# Mutating an antibody against a WYL domain-containing protein

The target was a WYL domain-containing protein, or possibly a single domain of one. Its binding site spanned the end of a helix, two strands and the neighbouring loops, with acidic and basic side chains around a few hydrophobic ones.

Target sequence: MNVYEALAEMRRLSEEDRSFSFSFMSYNPTKGTSDGIVYVRRGVLRHRETKEHNKNADLIEGYTDLETGEPRRFYQPLLMTFNGQKLILV

The binder was an antibody Fv, made of the variable domains of a heavy chain (HC) and a light chain (LC).

Starting design: VH: EVQLVQSGAEVKKPGSSVKVSCKASGGTFSKYAISWVRQAPGQGLEWMGGILLIYGETNYAQKFQGRVTITADESTSTAYMELSSLRSEDTAVYYCARSGEGGMFGSAISWGQGTLVTVSS VL: NFMLTQPHSVSESPGKTVTISCTRSSGSGFLGSVYWYQQRPGSAPTTVIYRYNKRPSGVPDRFSGSIDSSSNSASLTISGLKTEDEADYYCQSLDYRRDIAVFGGGTKLTVL

Folding the sequences together gives this model.
């Protein structure tokens, strides 16, 4: 499964209000740093967060961590696993 | 510990705009979300929109889309709600509310004291 | 997209237990996103329950919350009712996908 296929499945499950597990490499583009791999045991993707001035909306996925209720984001190319399956970038 | 202090009451004419401020004390401002909730006389609570401060994300209730603008100034720990094209039915008490840490969007743990906005012809 | 329905009013005697319901009109459920607010006359709301069953600091443990998935409803339960509990109570839930919030219509609690 590649990253594109995983994102499509995550979006489909989220439309059905069904959660999934995933992991990604964190990245702060302002600081240029990473805090390592983030593991999400139960997550759901959020609808696009801003309509007007988000230049990176196509590269950013919003999610809610259902374990904590916290809304967070990840960068699509940095997605690593989906429901326990390792992903290939292409 | 956490206090949300809002600007004072305002009287406005139809067609004008109002900007209500909400100053937060306590905690790290960017760890939270701020919501704006209004209550017309004798009515229930109505969510208008909010801002997730960690990312600067805003979302608005569809009813207010295009008329409401929510902003924040991290340096002063202050959020703002501006409502334009005011009508008499916009007469209400406007509350700000703050989430817990982690910024659960739309939630409220702490509430401001409220700001009465009266729109009269 | 969804609506939250609450009874208009409930009443009960001091020392007894009352339950206020909050029913979601559509969708797959609350996903644990339920908040309860108390508003006394002339005052700002205060939060008594967050994330369906958690209490903020200072809220007495006689306030509790629950979700019943089979009826797509949430409940606020107040045991050992006191006259000071007389207030309006609002439930709220989030649409995690759209990052919007929905309030119920509110319930007036009278303590007789």
């Amino acid at each position: 499964m590649n990253v594109y296929e995983a994102l499509a499945e995550m979006r489909r499950l989220s439309e059905e209000d069904r959660s999934f597990s995933f992991s990604f490499m964190s990245y702060n583009p302002t600081k240029g740093t990473s805090d390592g791999i983030v593991y999400v045991r139960r997550g759901v993707l959020r609808h696009r967060e801003t309509k007007e001035h988000n230049k990176n909306a196509d590269l950013i996925e919003g999610y809610t961590d259902l374990e904590t209720g916290e809304p967070r984001r990840f960068y699509q190319p940095l997605l690593m696993t989906f429901n326990g399956q390792k992903l290939i970038l292409v | 510990e956490v206090q949300l202090v809002q600007s004072g009451a305002e009287v406005k004419k139809p067609g004008s705009s109002v900007k209500v401020s909400c100053k937060a004390s306590g905690g790290t401002f960017s760890k939270y979300a701020i919501s704006w909730v209004r209550q017309a006389p004798g009515q229930g609570l109505e969510w208008m929109g909010g801002i997730l401060l960690i990312y600067g994300e805003t979302n608005y209730a569809q009813k207010f889309q295009g008329r409401v603008t929510i902003t924040a100034d991290e340096s002063t720990s202050t959020a703002y709600m501006e409502l334009s094209s005011l009508r008499s039915e916009d007469t209400a008490v406007y509350y700000c509310a703050r989430s817990g840490e982690g910024g659960m969007f739309g939630s409220a743990i702490s509430w401001g004291q409220g700001t009465l906005v009266t729109v009269s012809s | 997209n969804f609506m939250l329905t609450q009874p208009h009013s409930v009443s009960e005697s001091p020392g007894k237990t009352v339950t206020i319901s909050c029913t979601r009109s559509s969708g797959s459920g609350f996903l644990g996103s339920v908040y309860w607010y108390q508003q006394r006359p002339g005052s700002a709301p205060t939060t008594v329950i967050y994330r369906y069953n958690k209490r903020p600091s200072g809220v007495p443990d006689r306030f509790s919350g629950s979700i019943d998935s089979s009826s797509n409803s949430a409940s606020l339960t107040i045991s050992g009712l006191k006259t000071e509990d007389e207030a309006d109570y609002y439930c709220q839930s989030l649409d995690y996908r759209r990052d919007i919030a929905v309030f119920g219509g509110g319930t007036k609690l009278t303590v007789l």

Numbering runs sequentially along each chain. All structures and effects on binding were computed rather than measured. Each mutant was built on, and compared with, the best design so far, called the working design.

## HC L52I

With HC L52I introduced, predicted affinity fell. Leu52, in CDR-H2, had rested against the target's Pro71, and the mutant could not be placed reliably. Isoleucine is just as large and hydrophobic but branches closer to the backbone, so shape probably mattered here.

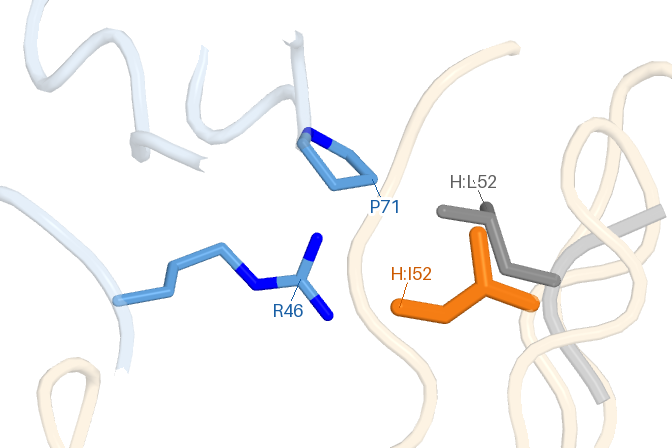
HC L52I beside target Arg46 and Pro71, with the old side chain gray, the new one orange and target residues blue. The close-ups each come from a single predicted structure, whose polar contacts are dashed; the text goes by what most predictions agree on, which may be fewer bonds.

## LC Y96F and R97S

Next to the working design, the LC Y96F and R97S mutant was predicted to bind worse. In CDR-L3, Tyr96 had covered target Val44, Thr64 and Leu66. LC Arg97 had lain against target Ser14 and Glu15, with a salt bridge to Glu15 and a backbone hydrogen bond to His47. No dependable binding mode emerged, and this pair alone could not show which mutation was responsible.

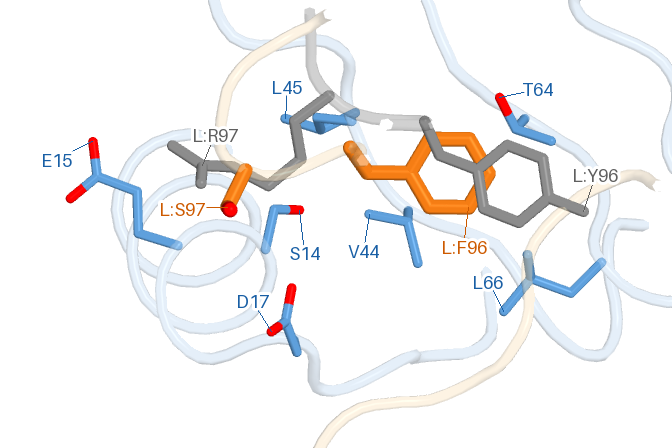
LC Y96F and R97S with target Ser14, Glu15, Val44, Thr64 and Leu66.

## HC E57W

The modelled interface of HC E57W was weaker than the working design's. Glu57, in CDR-H2, had formed salt bridges with target Arg46 and Arg73, despite the target's like-charged Glu49 nearby. With bulky, neutral tryptophan the placement became uncertain, suggesting that those attractions had outweighed any repulsion.

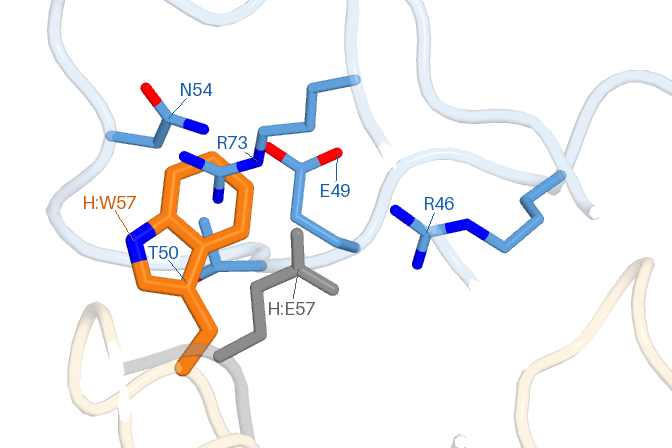
HC E57W laid onto the earlier pose, near target Arg46, Glu49 and Arg73.

## LC R51Q

My read on the prediction for LC R51Q was no real difference. Arg51, in CDR-L2, had hydrogen-bonded to the backbone of target Leu66 and Glu67 and leaned on Thr68. Glutamine still touched Thr68 and bonded to its backbone instead, so the positive charge seemed dispensable. The working design kept arginine.

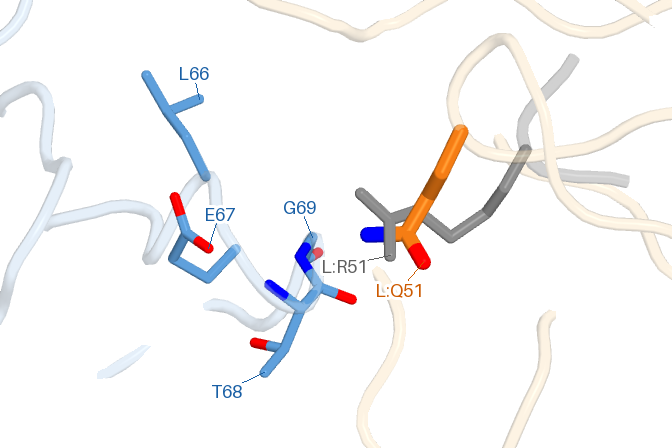
LC R51Q beside target Leu66, Glu67, Thr68 and Gly69.

## LC S28D

Computed affinity dropped with LC S28D. Ser28, in CDR-L1, had sat against target Asp17, and the mutant found no convincing pose. An added negative charge was plausibly repelled by the target's acidic run of Glu15, Glu16 and Asp17.

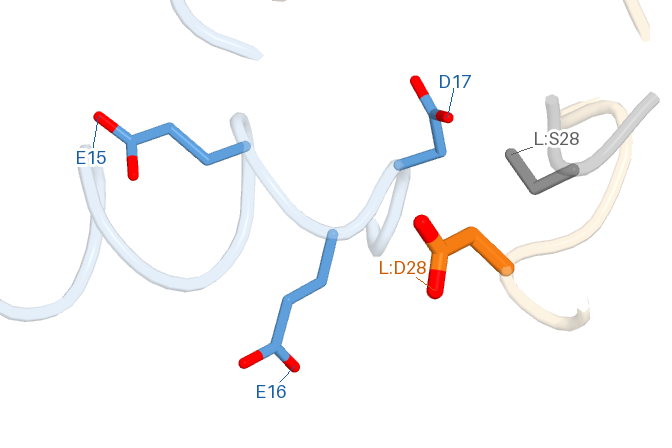
LC S28D beside target Glu15, Glu16 and Asp17.

## HC Y55E and LC Y96D

The mutant carrying HC Y55E and LC Y96D was expected to bind less well than the working design. HC Tyr55, in CDR-H2, had packed against target Arg72 and Arg73, and LC Tyr96 against the target's Val44 and Leu66 patch. The new complex was too uncertain to interpret, but small acids would offer less packing surface than either ring.

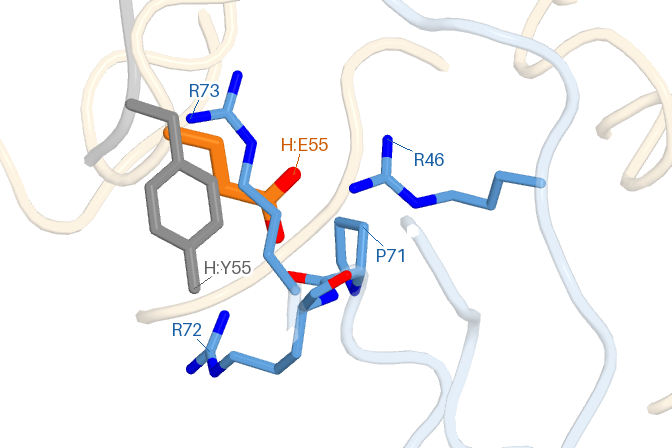
HC Y55E laid onto the earlier pose, with target Arg46, Pro71, Arg72 and Arg73.

## HC F105S

HC F105S gave a predicted interface about as good as the working design's. Neither side chain at this CDR-H3 position made lasting contact with the target. Elsewhere, LC Tyr96 gained a backbone hydrogen bond to target Thr64 while LC Asp99 lost its salt bridge to target Arg46, perhaps an even trade. The mutation was not kept.

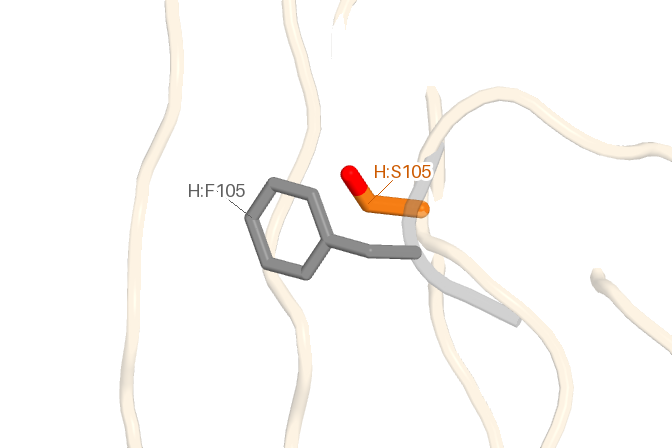
HC F105S, with no target residue close enough to draw.

## LC R97S

For LC R97S alone, the prediction pointed to a loss in affinity. The mutant had no trustworthy pose, but serine was probably too short to cover target Ser14 and Glu15 as arginine had. This mutation could therefore account for the earlier double mutant's loss, leaving the effect of LC Y96F unknown.

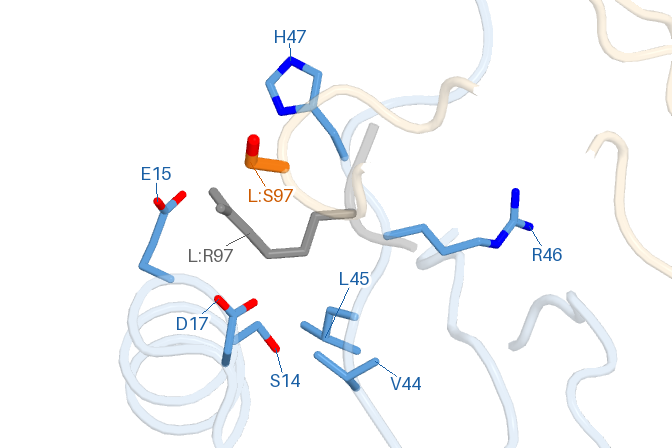
LC R97S laid onto the earlier pose, near target Ser14, Glu15, Arg46 and His47.

## HC Y55E and LC D99L

With HC Y55E and LC D99L in place, predicted affinity declined. One mutation removed the ring lying on target Arg72 and Arg73, and the other removed the CDR-L3 charge paired with target Arg46. Either could have mattered, and the binder's position became unclear.

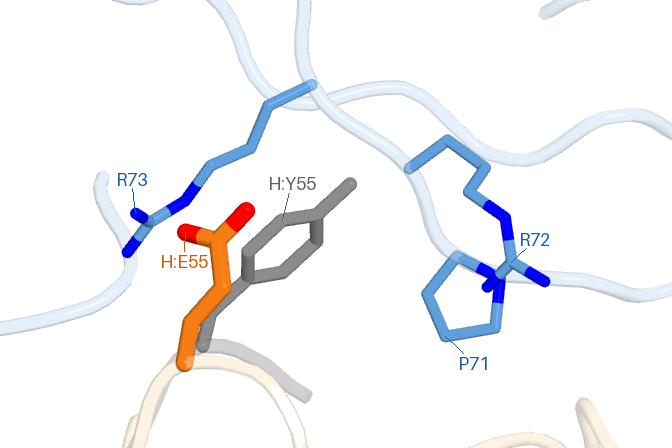
HC Y55E overlaid on the earlier pose, beside target Pro71, Arg72 and Arg73.

## LC L31H

Compared with the working design, LC L31H was predicted to bind about equally well. Leu31, in CDR-L1, had only grazed target Asp17, whereas histidine hydrogen-bonded to target Arg42 and touched Leu66. LC Arg97 meanwhile stopped packing against target Glu15, which may have offset the new contacts. Leucine stayed.

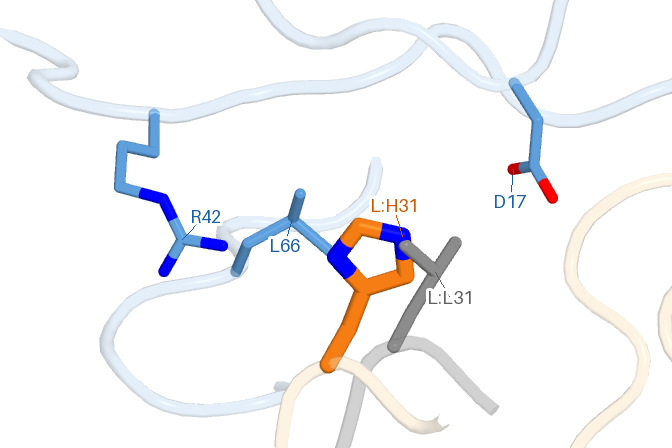
LC L31H with target Asp17, Arg42 and Leu66.

## HC L52G and N59S

The computed interface for HC L52G with N59S fell short of the working design's. Leu52 had contacted target Pro71, while Asn59 had merely brushed target Lys51. Glycine removes the side chain and can loosen a loop, making it the likelier cause, though the mutations were not separated and no reliable pose was found.

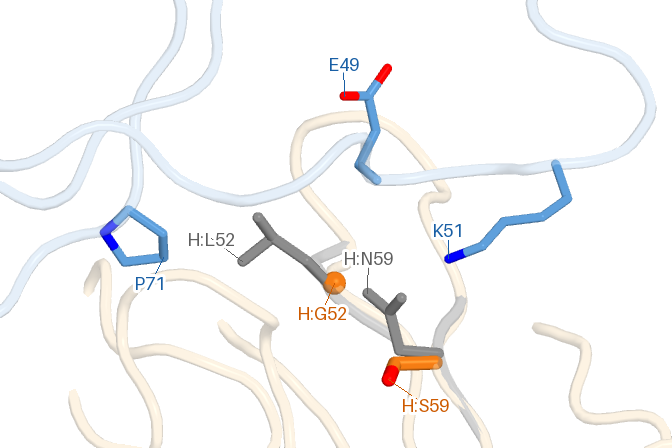
HC L52G and N59S laid onto the earlier pose, with target Glu49, Lys51 and Pro71.

## HC E57M and LC Y96D

I read the prediction for HC E57M with LC Y96D as a loss in affinity. Methionine could not replace glutamate's salt bridges to target Arg46 and Arg73, and aspartate would put a charge where tyrosine had covered target Val44 and Leu66. Both were plausible costs, but the mutant's placement was too doubtful to say more.

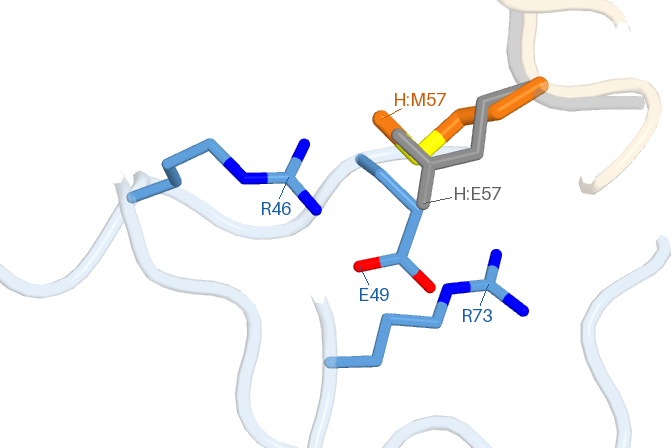
HC E57M laid onto the earlier pose, near target Arg46, Glu49 and Arg73.

## HC F105I

Predicted affinity held steady with HC F105I. Like phenylalanine and serine, isoleucine made no consistent target contact, so this side chain seemed to contribute little. The starting sequence remained the working design.

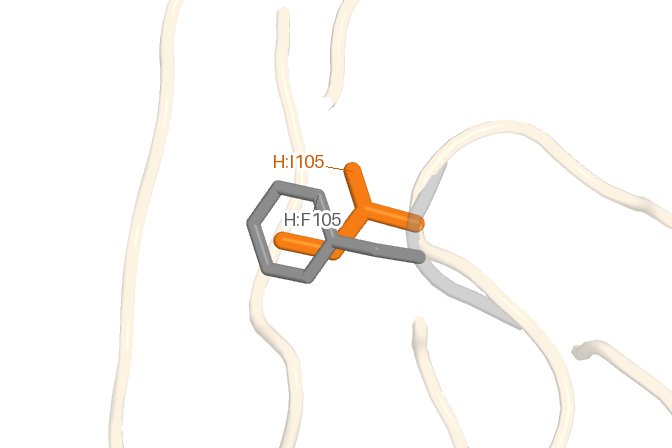
HC F105I, with no target residue within drawing range.

## LC D95R and D99E

Next to the working design, the LC D95R and D99E mutant was predicted to bind better. In CDR-L3, Asp95 had made no stable contact. Arginine formed salt bridges with target Glu15 and Asp17, bonded to the Glu15 backbone and packed against Asp17. LC Glu99 preserved the bridge to target Arg46 and, being longer, also lay against it. HC Met104 gained contact with target Thr64.

Reversing a charge beside an acidic patch was an appealing explanation, but neither mutation was tested alone. Both entered the working design.

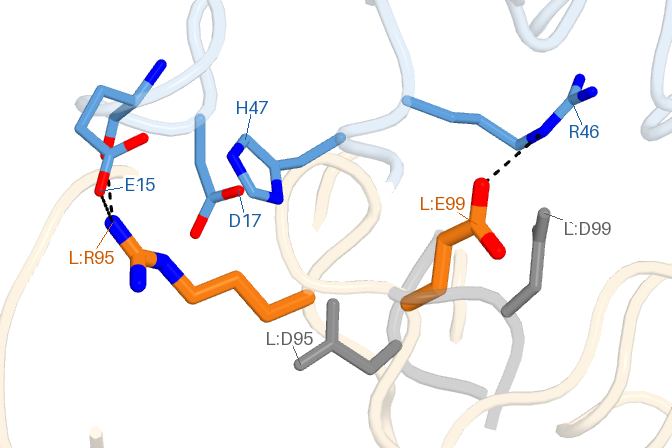
LC D95R and D99E with target Glu15, Asp17, Arg46 and His47.

## LC R95N and R97Q

The modelled interface with LC R95N and R97Q was poorer than that of the new working design. Asn95 only skimmed target Asp17, without arginine's salt bridges. Gln97 still touched target Ser14, Glu15 and His47 and added a hydrogen bond to His47, but lost the Glu15 bridge and the contacts with Arg11 and Arg46. LC Arg98 also lost its bridge to target Glu15. The loop had probably given up too much positive charge for this acidic patch.

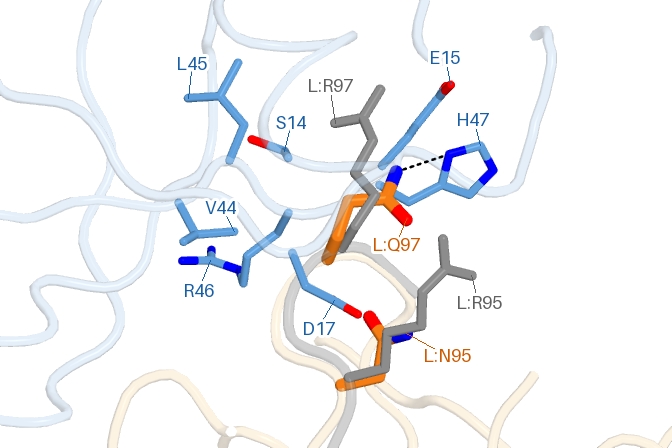
LC R95N and R97Q with target Ser14, Glu15, Asp17, Arg46 and His47.

## HC Y55Q and LC L31Y

For HC Y55Q with LC L31Y, the forecast was a large loss in affinity. HC Tyr55 had covered target Pro71, Arg72 and Arg73, and LC Leu31 by now rested on target Asp17 and Leu66. No credible pose emerged. Removing one ring may have cost packing and adding the other may have caused crowding, but the contacts did not explain the size of the drop.

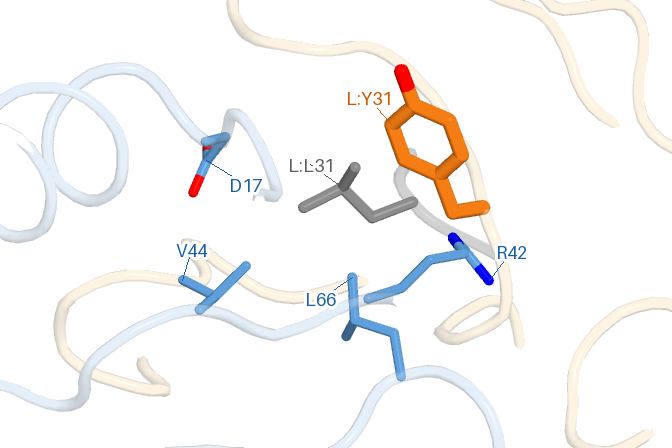
LC L31Y laid onto the earlier pose, with target Asp17, Arg42, Val44 and Leu66.

## LC R97Y

With LC R97Y introduced, predicted affinity rose. Tyrosine gave up the salt bridge to target Glu15, the contact with Arg11 and a bond to the Arg46 backbone. It still lay against target Ser14, Glu15, Arg46 and His47, and kept the backbone bond to His47 while adding another hydrogen bond there and reaching Leu45. Taken with the serine result, this suggested that broad packing mattered more than charge at this position. The mutation was carried forward.

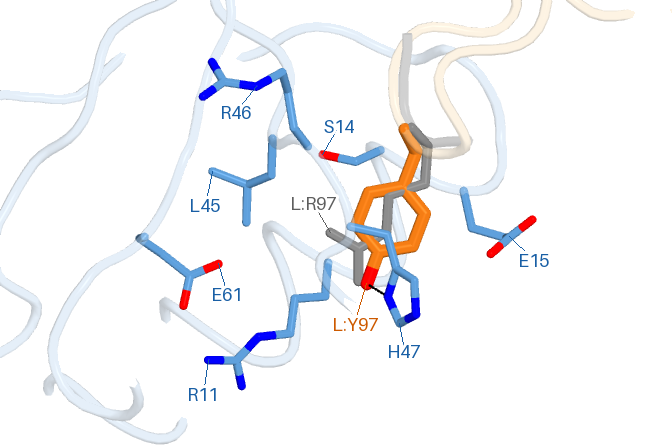
LC R97Y among target Arg11, Ser14, Glu15, Leu45, Arg46 and His47.

## LC G32S and L94F

Against the working design, the LC G32S and L94F mutant was expected to bind more tightly. Neither original residue had held a target contact. Ser32, in CDR-L1, scarcely reached target Arg42, and Phe94, in CDR-L3, made no steady contact.

The changes lay mostly around target Asp17, which gained packing from LC Tyr96 and a hydrogen bond from the LC Tyr97 backbone, but lost its bridge to LC Arg24 and its contact with LC Leu31. LC Ser28 also lost a bond to the target's Glu16 backbone. The loops may have settled differently, though the contacts did not clearly explain the gain. Both mutations were kept.

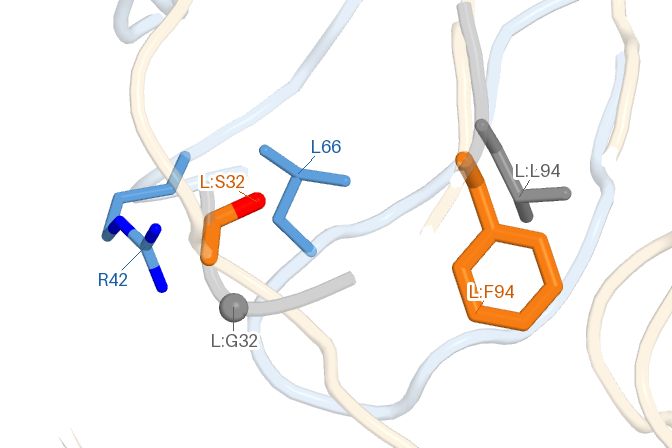
LC G32S and L94F with target Arg42 and Leu66.

## The final design and what the predictions favored

The best design carried LC G32S, L94F, D95R, R97Y and D99E. Its interface was modelled with confidence, and it was predicted to bind far better than the start.

Final design: VH: EVQLVQSGAEVKKPGSSVKVSCKASGGTFSKYAISWVRQAPGQGLEWMGGILLIYGETNYAQKFQGRVTITADESTSTAYMELSSLRSEDTAVYYCARSGEGGMFGSAISWGQGTLVTVSS VL: NFMLTQPHSVSESPGKTVTISCTRSSGSGFLSSVYWYQQRPGSAPTTVIYRYNKRPSGVPDRFSGSIDSSSNSASLTISGLKTEDEADYYCQSFRYYREIAVFGGGTKLTVL

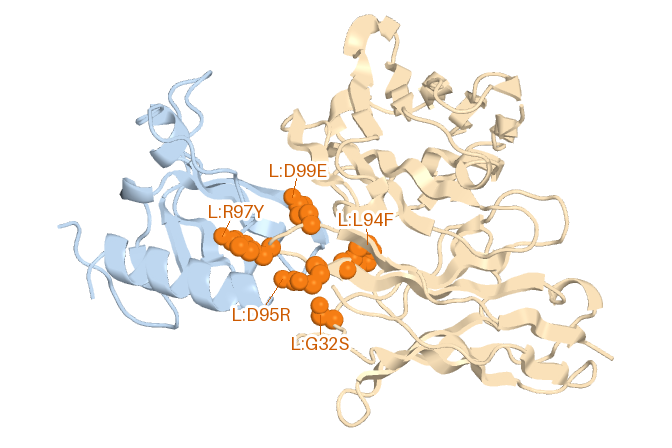
The whole final complex, with the target pale blue, the binder pale orange and side chains that differ from the start as orange spheres.

The predictions favored a CDR-L3 that matched the target's charges and covered the surface between them. That meant arginines at LC 95 and 98 for target Asp17 and Glu15, and an acid at LC 99 for target Arg46. Tyrosine suited LC 96, over target Val44 and Leu66, and LC 97, between the target's helix end and His47. LC Ser32 and Phe94 were favored as a pair, apparently indirectly.

In CDR-H2, the predictions preferred HC Leu52 on target Pro71, the HC Tyr55 ring against target Arg72 and Arg73, and HC Glu57 bridging target Arg46 and Arg73. HC 105 tolerated serine and isoleucine, LC 51 glutamine and LC 31 histidine.

The changes to avoid were an acid at LC 28 beside the target's acidic patch, a small side chain at LC 97, a reshaped HC Leu52 and an uncharged replacement for HC Glu57. Replacing HC Tyr55 or LC Tyr96 also went with weaker predicted binding every time, although those positions were only ever mutated alongside another.